The target is an adhesin from Pseudomonadota.

Target sequence: MMAGILIPGKKIPDVGAVIVSDSVAFSAKQLDKKFKHAIDFDIVTTKKNPETLKQYETAIKSHLDDAATTENGTYGFVKDSKVFFNSNTNNAVVIDKSGEFITGFKVIPGTPQYDNYMKNGILR

Starting minibinder sequence: QRYLREYRRFKLFKEAYYMRYGVNLSDEEIKRRMAEAFRAFAKENGLSLLEIGRFNEEQVLKVLDFLF

All structures and outcomes here come from computation, and none has been measured in an experiment.

Q: Binder Tyr18, in helix 1, rests against target Pro112. Does valine in place of Tyr18 improve complementarity at the interface?

A: No, predicted binding worsens relative to the parent, meaning the best design so far. The variant cannot be placed reliably on the target, so its contacts are unknown. Valine may lack the broad ring face that suits proline.

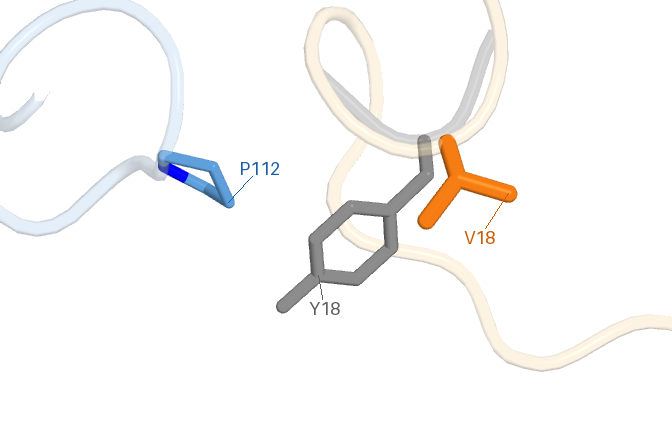
Valine in place of binder Tyr18 near target Pro112, with the old side chain gray, the new one orange and the target blue. Dashes in these pictures mark polar contacts in a single prediction; some don't hold up in repeat predictions, and the text doesn't count them.

Q: The binder's terminal Phe68 lies against target Phe77, and its backbone hydrogen-bonds to target His37. True or false: arginine in place of Phe68 would cost some binding.

A: True, much of the predicted binding is lost. No dependable bound arrangement emerges. A flexible, charged side chain is probably a poor substitute for one aromatic ring meeting another.

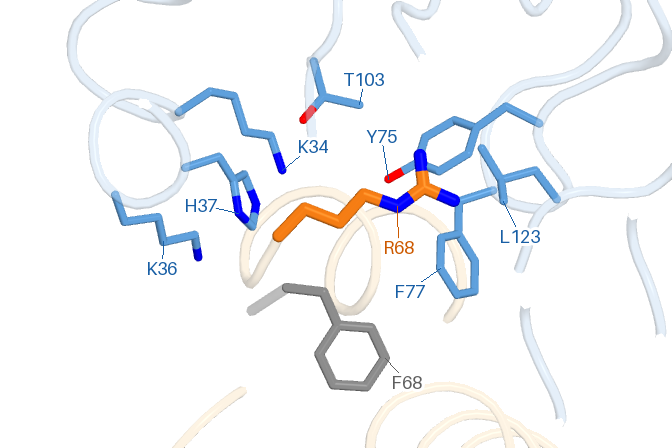
Arginine in place of binder Phe68, laid onto the parent's pose, with target residues including Lys34, Lys36, His37 and Phe77.

Q: Binder Leu49, in helix 3, makes no lasting target contact. Does the variant with tyrosine in place of Leu49 lose affinity?

A: No, predicted affinity is about the same. Tyrosine finds no steady partner either, which likely explains the tolerance. The edit is not kept.

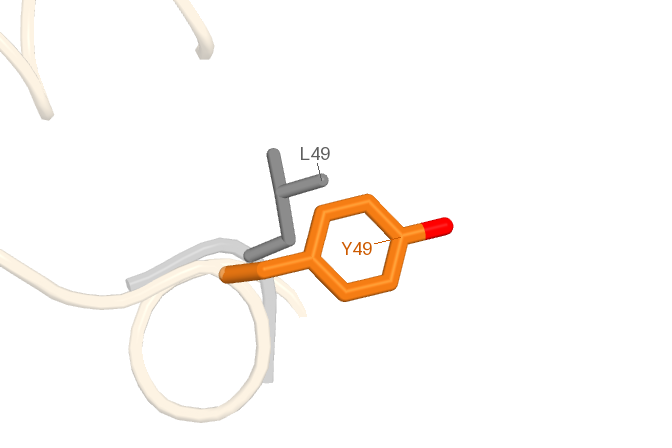
Tyrosine in place of binder Leu49, with no target residue near enough to show.

Q: Binder Lys62, in helix 4, has no consistent target contact. What happens to binding with glutamate in place of Lys62?

A: Predicted binding increases greatly, and this variant becomes the parent. Glu62 only grazes target Phe77, but elsewhere binder Glu15 gains a salt bridge to target Arg124. The benefit seems indirect: replacing a positive charge with a negative one may suit a site rich in basic residues.

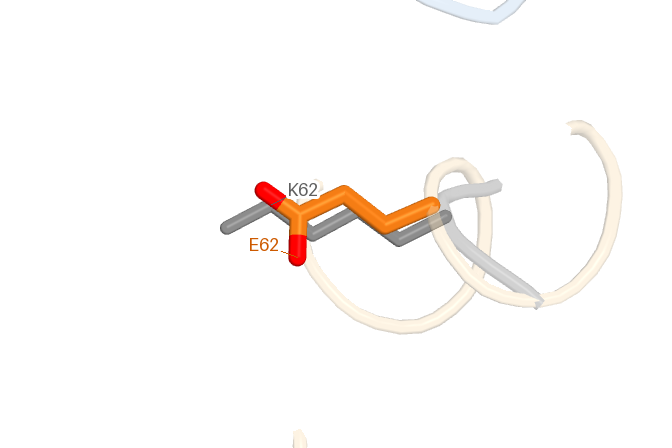
Glutamate in place of binder Lys62, with no target residue close enough to draw.

Q: Binder Glu15, in helix 1, now pairs with target Arg124. Is aspartate in place of Glu15 expected to keep, gain or lose binding?

A: It is expected to keep it. Aspartate forms the same salt bridge, suggesting that charge matters more than length here. The parent retains glutamate.

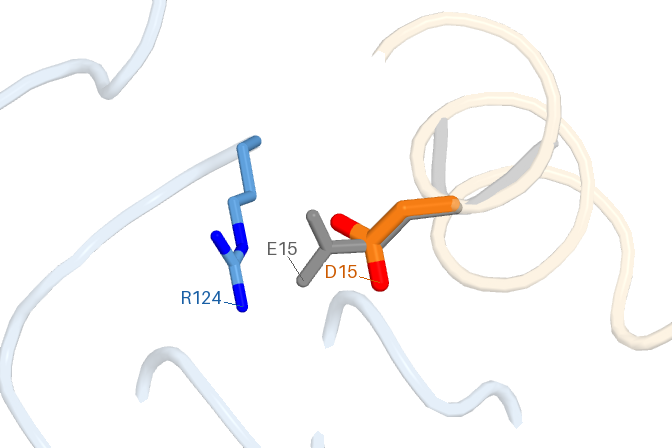
Aspartate in place of binder Glu15, beside target Arg124.

Q: Binder Gly22, in a loop, brushes target Pro112. Does alanine in place of Gly22 make a better binder?

A: No, it is predicted to be little different. Alanine's contact is just as faint, so its methyl group apparently adds little. Glycine stays.

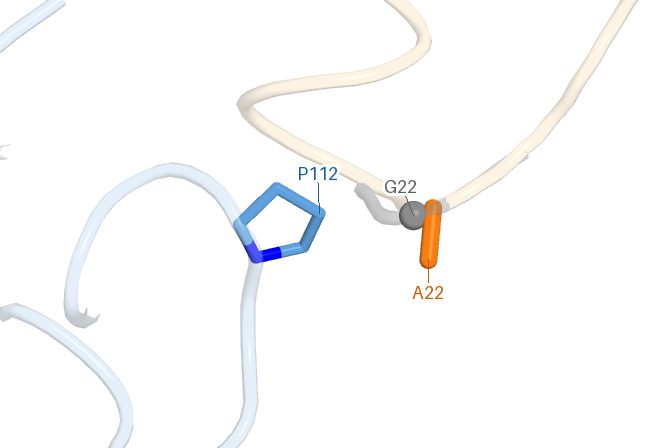
Alanine in place of binder Gly22, near target Pro112.

Q: Binder Met19, in helix 1, nestles against target Pro112 and Asn116 and shares a backbone-to-backbone hydrogen bond with target Gln113. Does isoleucine in place of Met19 improve the fit?

A: No, modelled binding worsens sharply. The hydrogen bond survives, but the side chain now meets target Gln113 and Arg124 instead. Branching near the backbone probably keeps it from following methionine's long, flexible path.

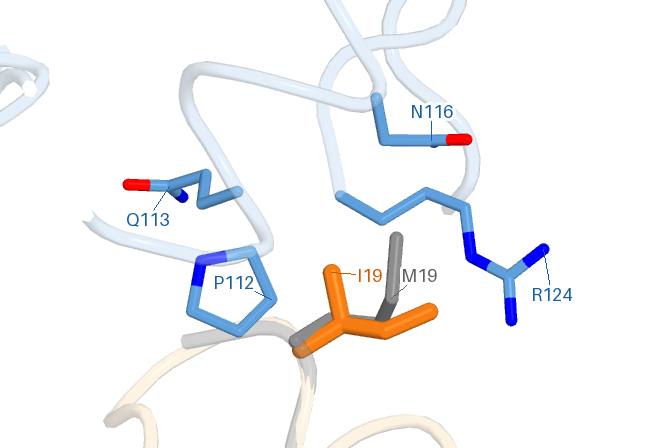
Isoleucine in place of binder Met19, with target Pro112, Gln113, Asn116 and Arg124.

Q: Binder Leu64, in helix 4, sits against target Phe77. True or false: phenylalanine in place of Leu64 would cost some binding.

A: True, the computed loss is large. The variant's position on the target is too uncertain to yield contacts. A rigid ring may not fit the space that leucine fills.

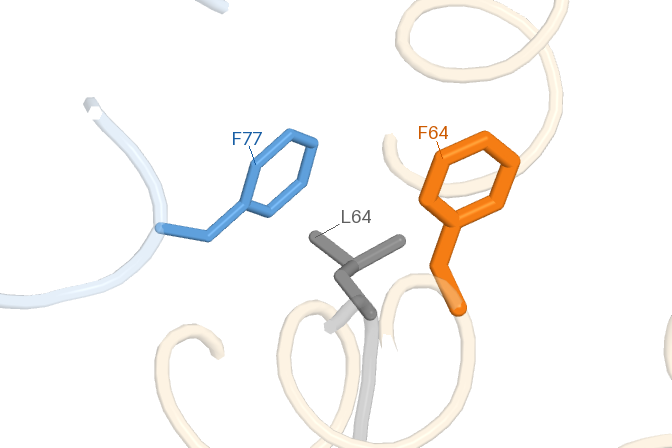
Phenylalanine in place of binder Leu64, beside target Phe77.

Q: At that same contact with target Phe77, does the variant with tryptophan in place of binder Leu64 lose affinity?

A: Yes, predicted affinity falls steeply. Tryptophan still meets Phe77, and binder Phe66 gains contact with target Lys33. However, binder Asp65 and Phe68 come away from Phe77, and binder Glu15 loses its salt bridge. The bulky ring seems to displace its neighbours.

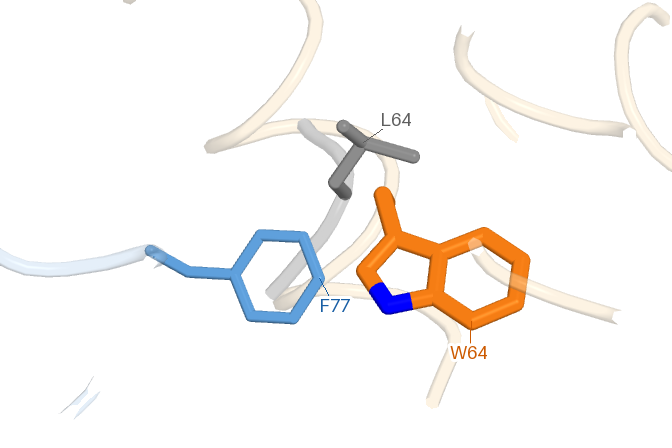
Tryptophan in place of binder Leu64, beside target Phe77.

Q: Binder Arg20, in helix 1, leans on target Phe105. What happens to binding with leucine in place of Arg20?

A: Predicted binding decreases greatly. No trustworthy model of the complex results, so any explanation is tentative. Arginine can lay its long chain and charged tip against an aromatic ring, and leucine has neither that reach nor that charge.

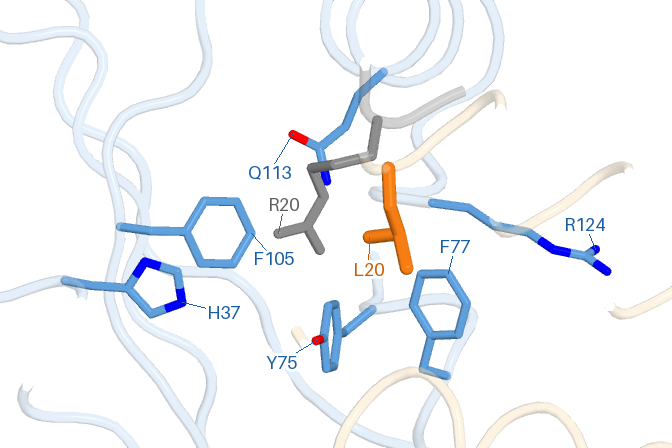
Leucine in place of binder Arg20, with target residues including Phe77, Phe105 and Gln113.

Q: With methionine in place of Leu64, where the binder touches target Phe77, is the variant expected to keep, gain or lose binding?

A: It is expected to lose binding, though less than with the aromatic replacements. Methionine maintains the Phe77 contact, and binder Arg20 gains a hydrogen bond to target Gln113. But binder Glu15 loses its salt bridge, and binder Glu44 approaches the like-charged target Asp32. Leucine's compact shape may seat the whole binder better.

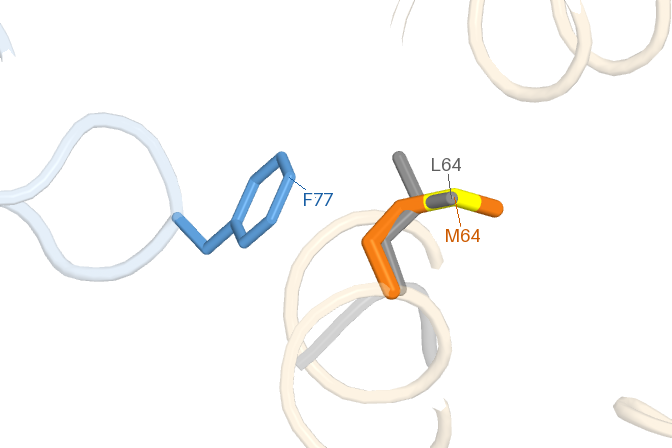
Methionine in place of binder Leu64, beside target Phe77.

Q: Binder Leu61, in helix 4, also touches target Phe77. Does histidine in place of Leu61 make a better binder?

A: No, predicted binding is much the same. Histidine holds the contact with Phe77, although binder Phe68 loses its own. This position seems less particular about shape than position 64. The parent keeps leucine.

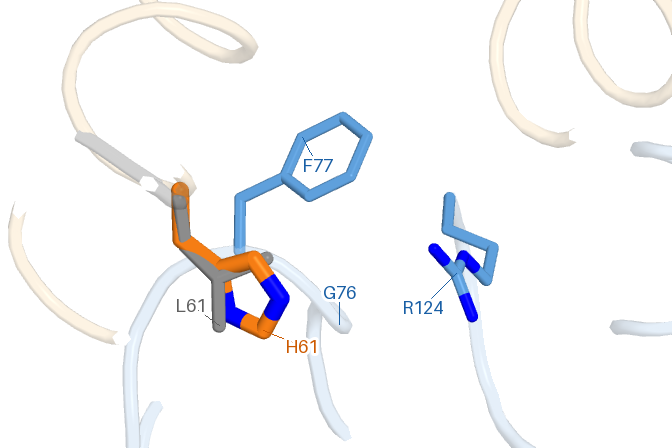
Histidine in place of binder Leu61, with target Gly76, Phe77 and Arg124.

Q: Binder Asp65, in helix 4, holds target Lys34 through a salt bridge and a backbone hydrogen bond. It also hydrogen-bonds to target Tyr75 and lies against both that ring and target Phe77. Does phenylalanine in place of Asp65 improve complementarity?

A: No, computed binding worsens greatly. Phenylalanine keeps the backbone bond and touches target Lys34, Tyr75, Phe77, Val78 and Ile102, but aspartate's polar side-chain bonds vanish. Binder Arg20 gains a hydrogen bond to the backbone of target Lys106, and binder Tyr21 meets target Ile108. Meanwhile, binder Glu15, Met19 and Phe68 let go of target Arg124, Asn116 and Phe77, respectively. Broader hydrophobic contact apparently cannot repay these losses.

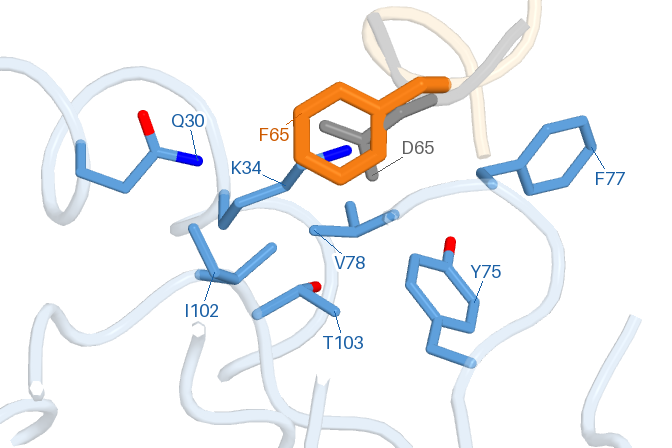
Phenylalanine in place of binder Asp65, with target residues including Lys34, Tyr75, Phe77, Val78 and Ile102.

Q: Binder Tyr18 lies against target Pro112. True or false: leucine in place of Tyr18 would cost some binding.

A: True, predicted binding drops sharply. Leucine scarcely reaches Pro112, binder Glu15 loses its salt bridge, and binder Asp65 slips off target Phe77. As with valine, hydrophobicity alone seems unable to replace the flat ring.

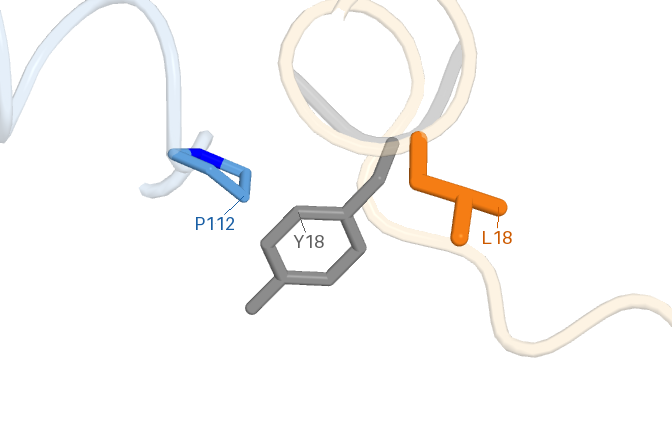
Leucine in place of binder Tyr18, near target Pro112.

Q: Binder Met19 spans target Pro112 and Asn116 and bonds to the backbone of target Gln113. Does the variant with valine in place of Met19 lose affinity?

A: Yes, modelled affinity is far lower. Like isoleucine, valine keeps the backbone bond but shifts its packing to target Gln113 and Arg124. The repeated pattern suggests a need for unbranched reach.

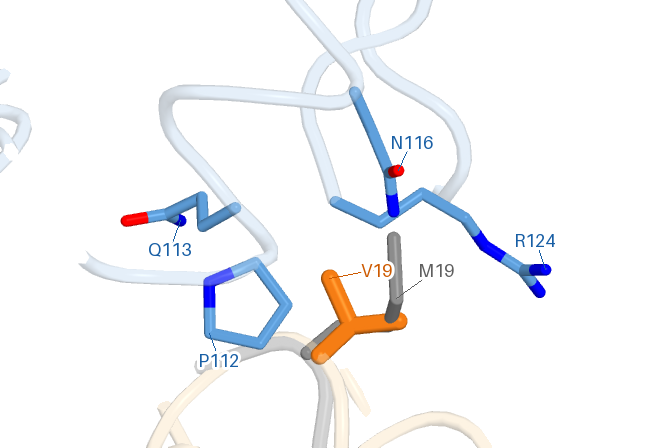
Valine in place of binder Met19, with target Pro112, Gln113, Asn116 and Arg124.

Q: Binder Arg8, in helix 1, has no stable partner on the target. What happens to binding with glutamate in place of Arg8?

A: Predicted binding increases, and the edit is carried forward. Glu8 has no stable partner either, so contacts do not explain the gain. A less positive binder may be repelled less by this basic site.

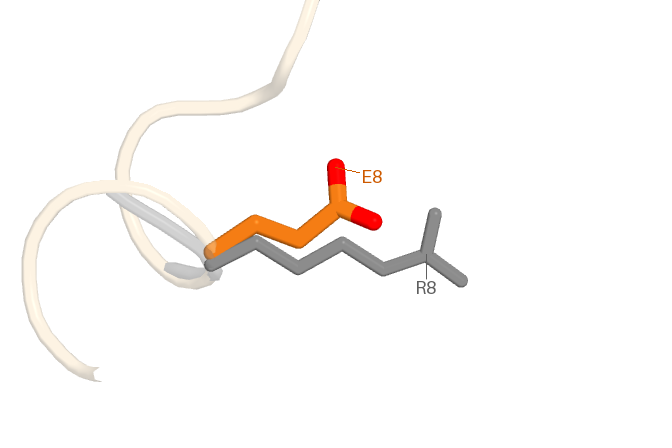
Glutamate in place of binder Arg8, with no target residue near enough to show.

The best design overall has glutamate in place of both Arg8 and Lys62. It is predicted to bind far better than the starting design, and its interface is modelled with confidence.

Final sequence: QRYLREYERFKLFKEAYYMRYGVNLSDEEIKRRMAEAFRAFAKENGLSLLEIGRFNEEQVLEVLDFLF

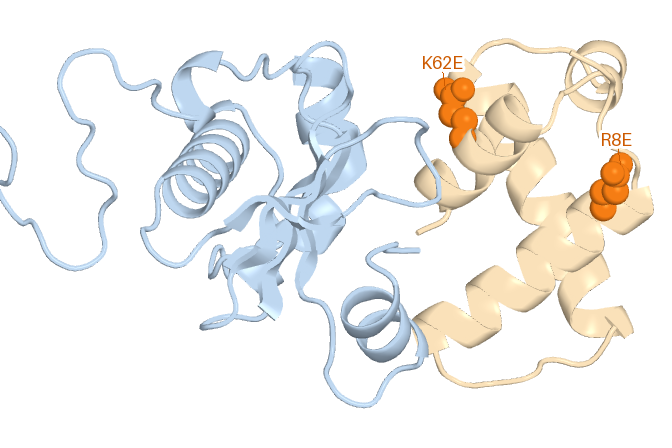
The final complex, with the target pale blue, the binder pale orange, and binder Glu8 and Glu62 as orange spheres.

The predictions favor a binder that holds two patches of this target. At one, binder Leu61, Leu64 and Phe68 gather around target Phe77. Position 61 tolerates histidine, but 64 prefers leucine and 68 prefers its aromatic ring to arginine. Binder Asp65 supplies a small acidic group for target Lys34 and Tyr75, while the backbone of binder residues 65 to 68 bonds to target Lys34, Lys36 and His37.

At the other patch, the binder's first helix does best with an aromatic ring at 18 for target Pro112, a long unbranched methionine at 19 for target Pro112 and Asn116, arginine at 20 for target Phe105, and either acidic residue at 15 for target Arg124.

The predictions argue against branched replacements at binder positions 18 to 20, rings or methionine at 64, and trading the polar bonds of Asp65 for hydrophobic bulk. They favor preserving these contacts and placing negative rather than positive charge at binder positions 8 and 62, outside the core of the interface.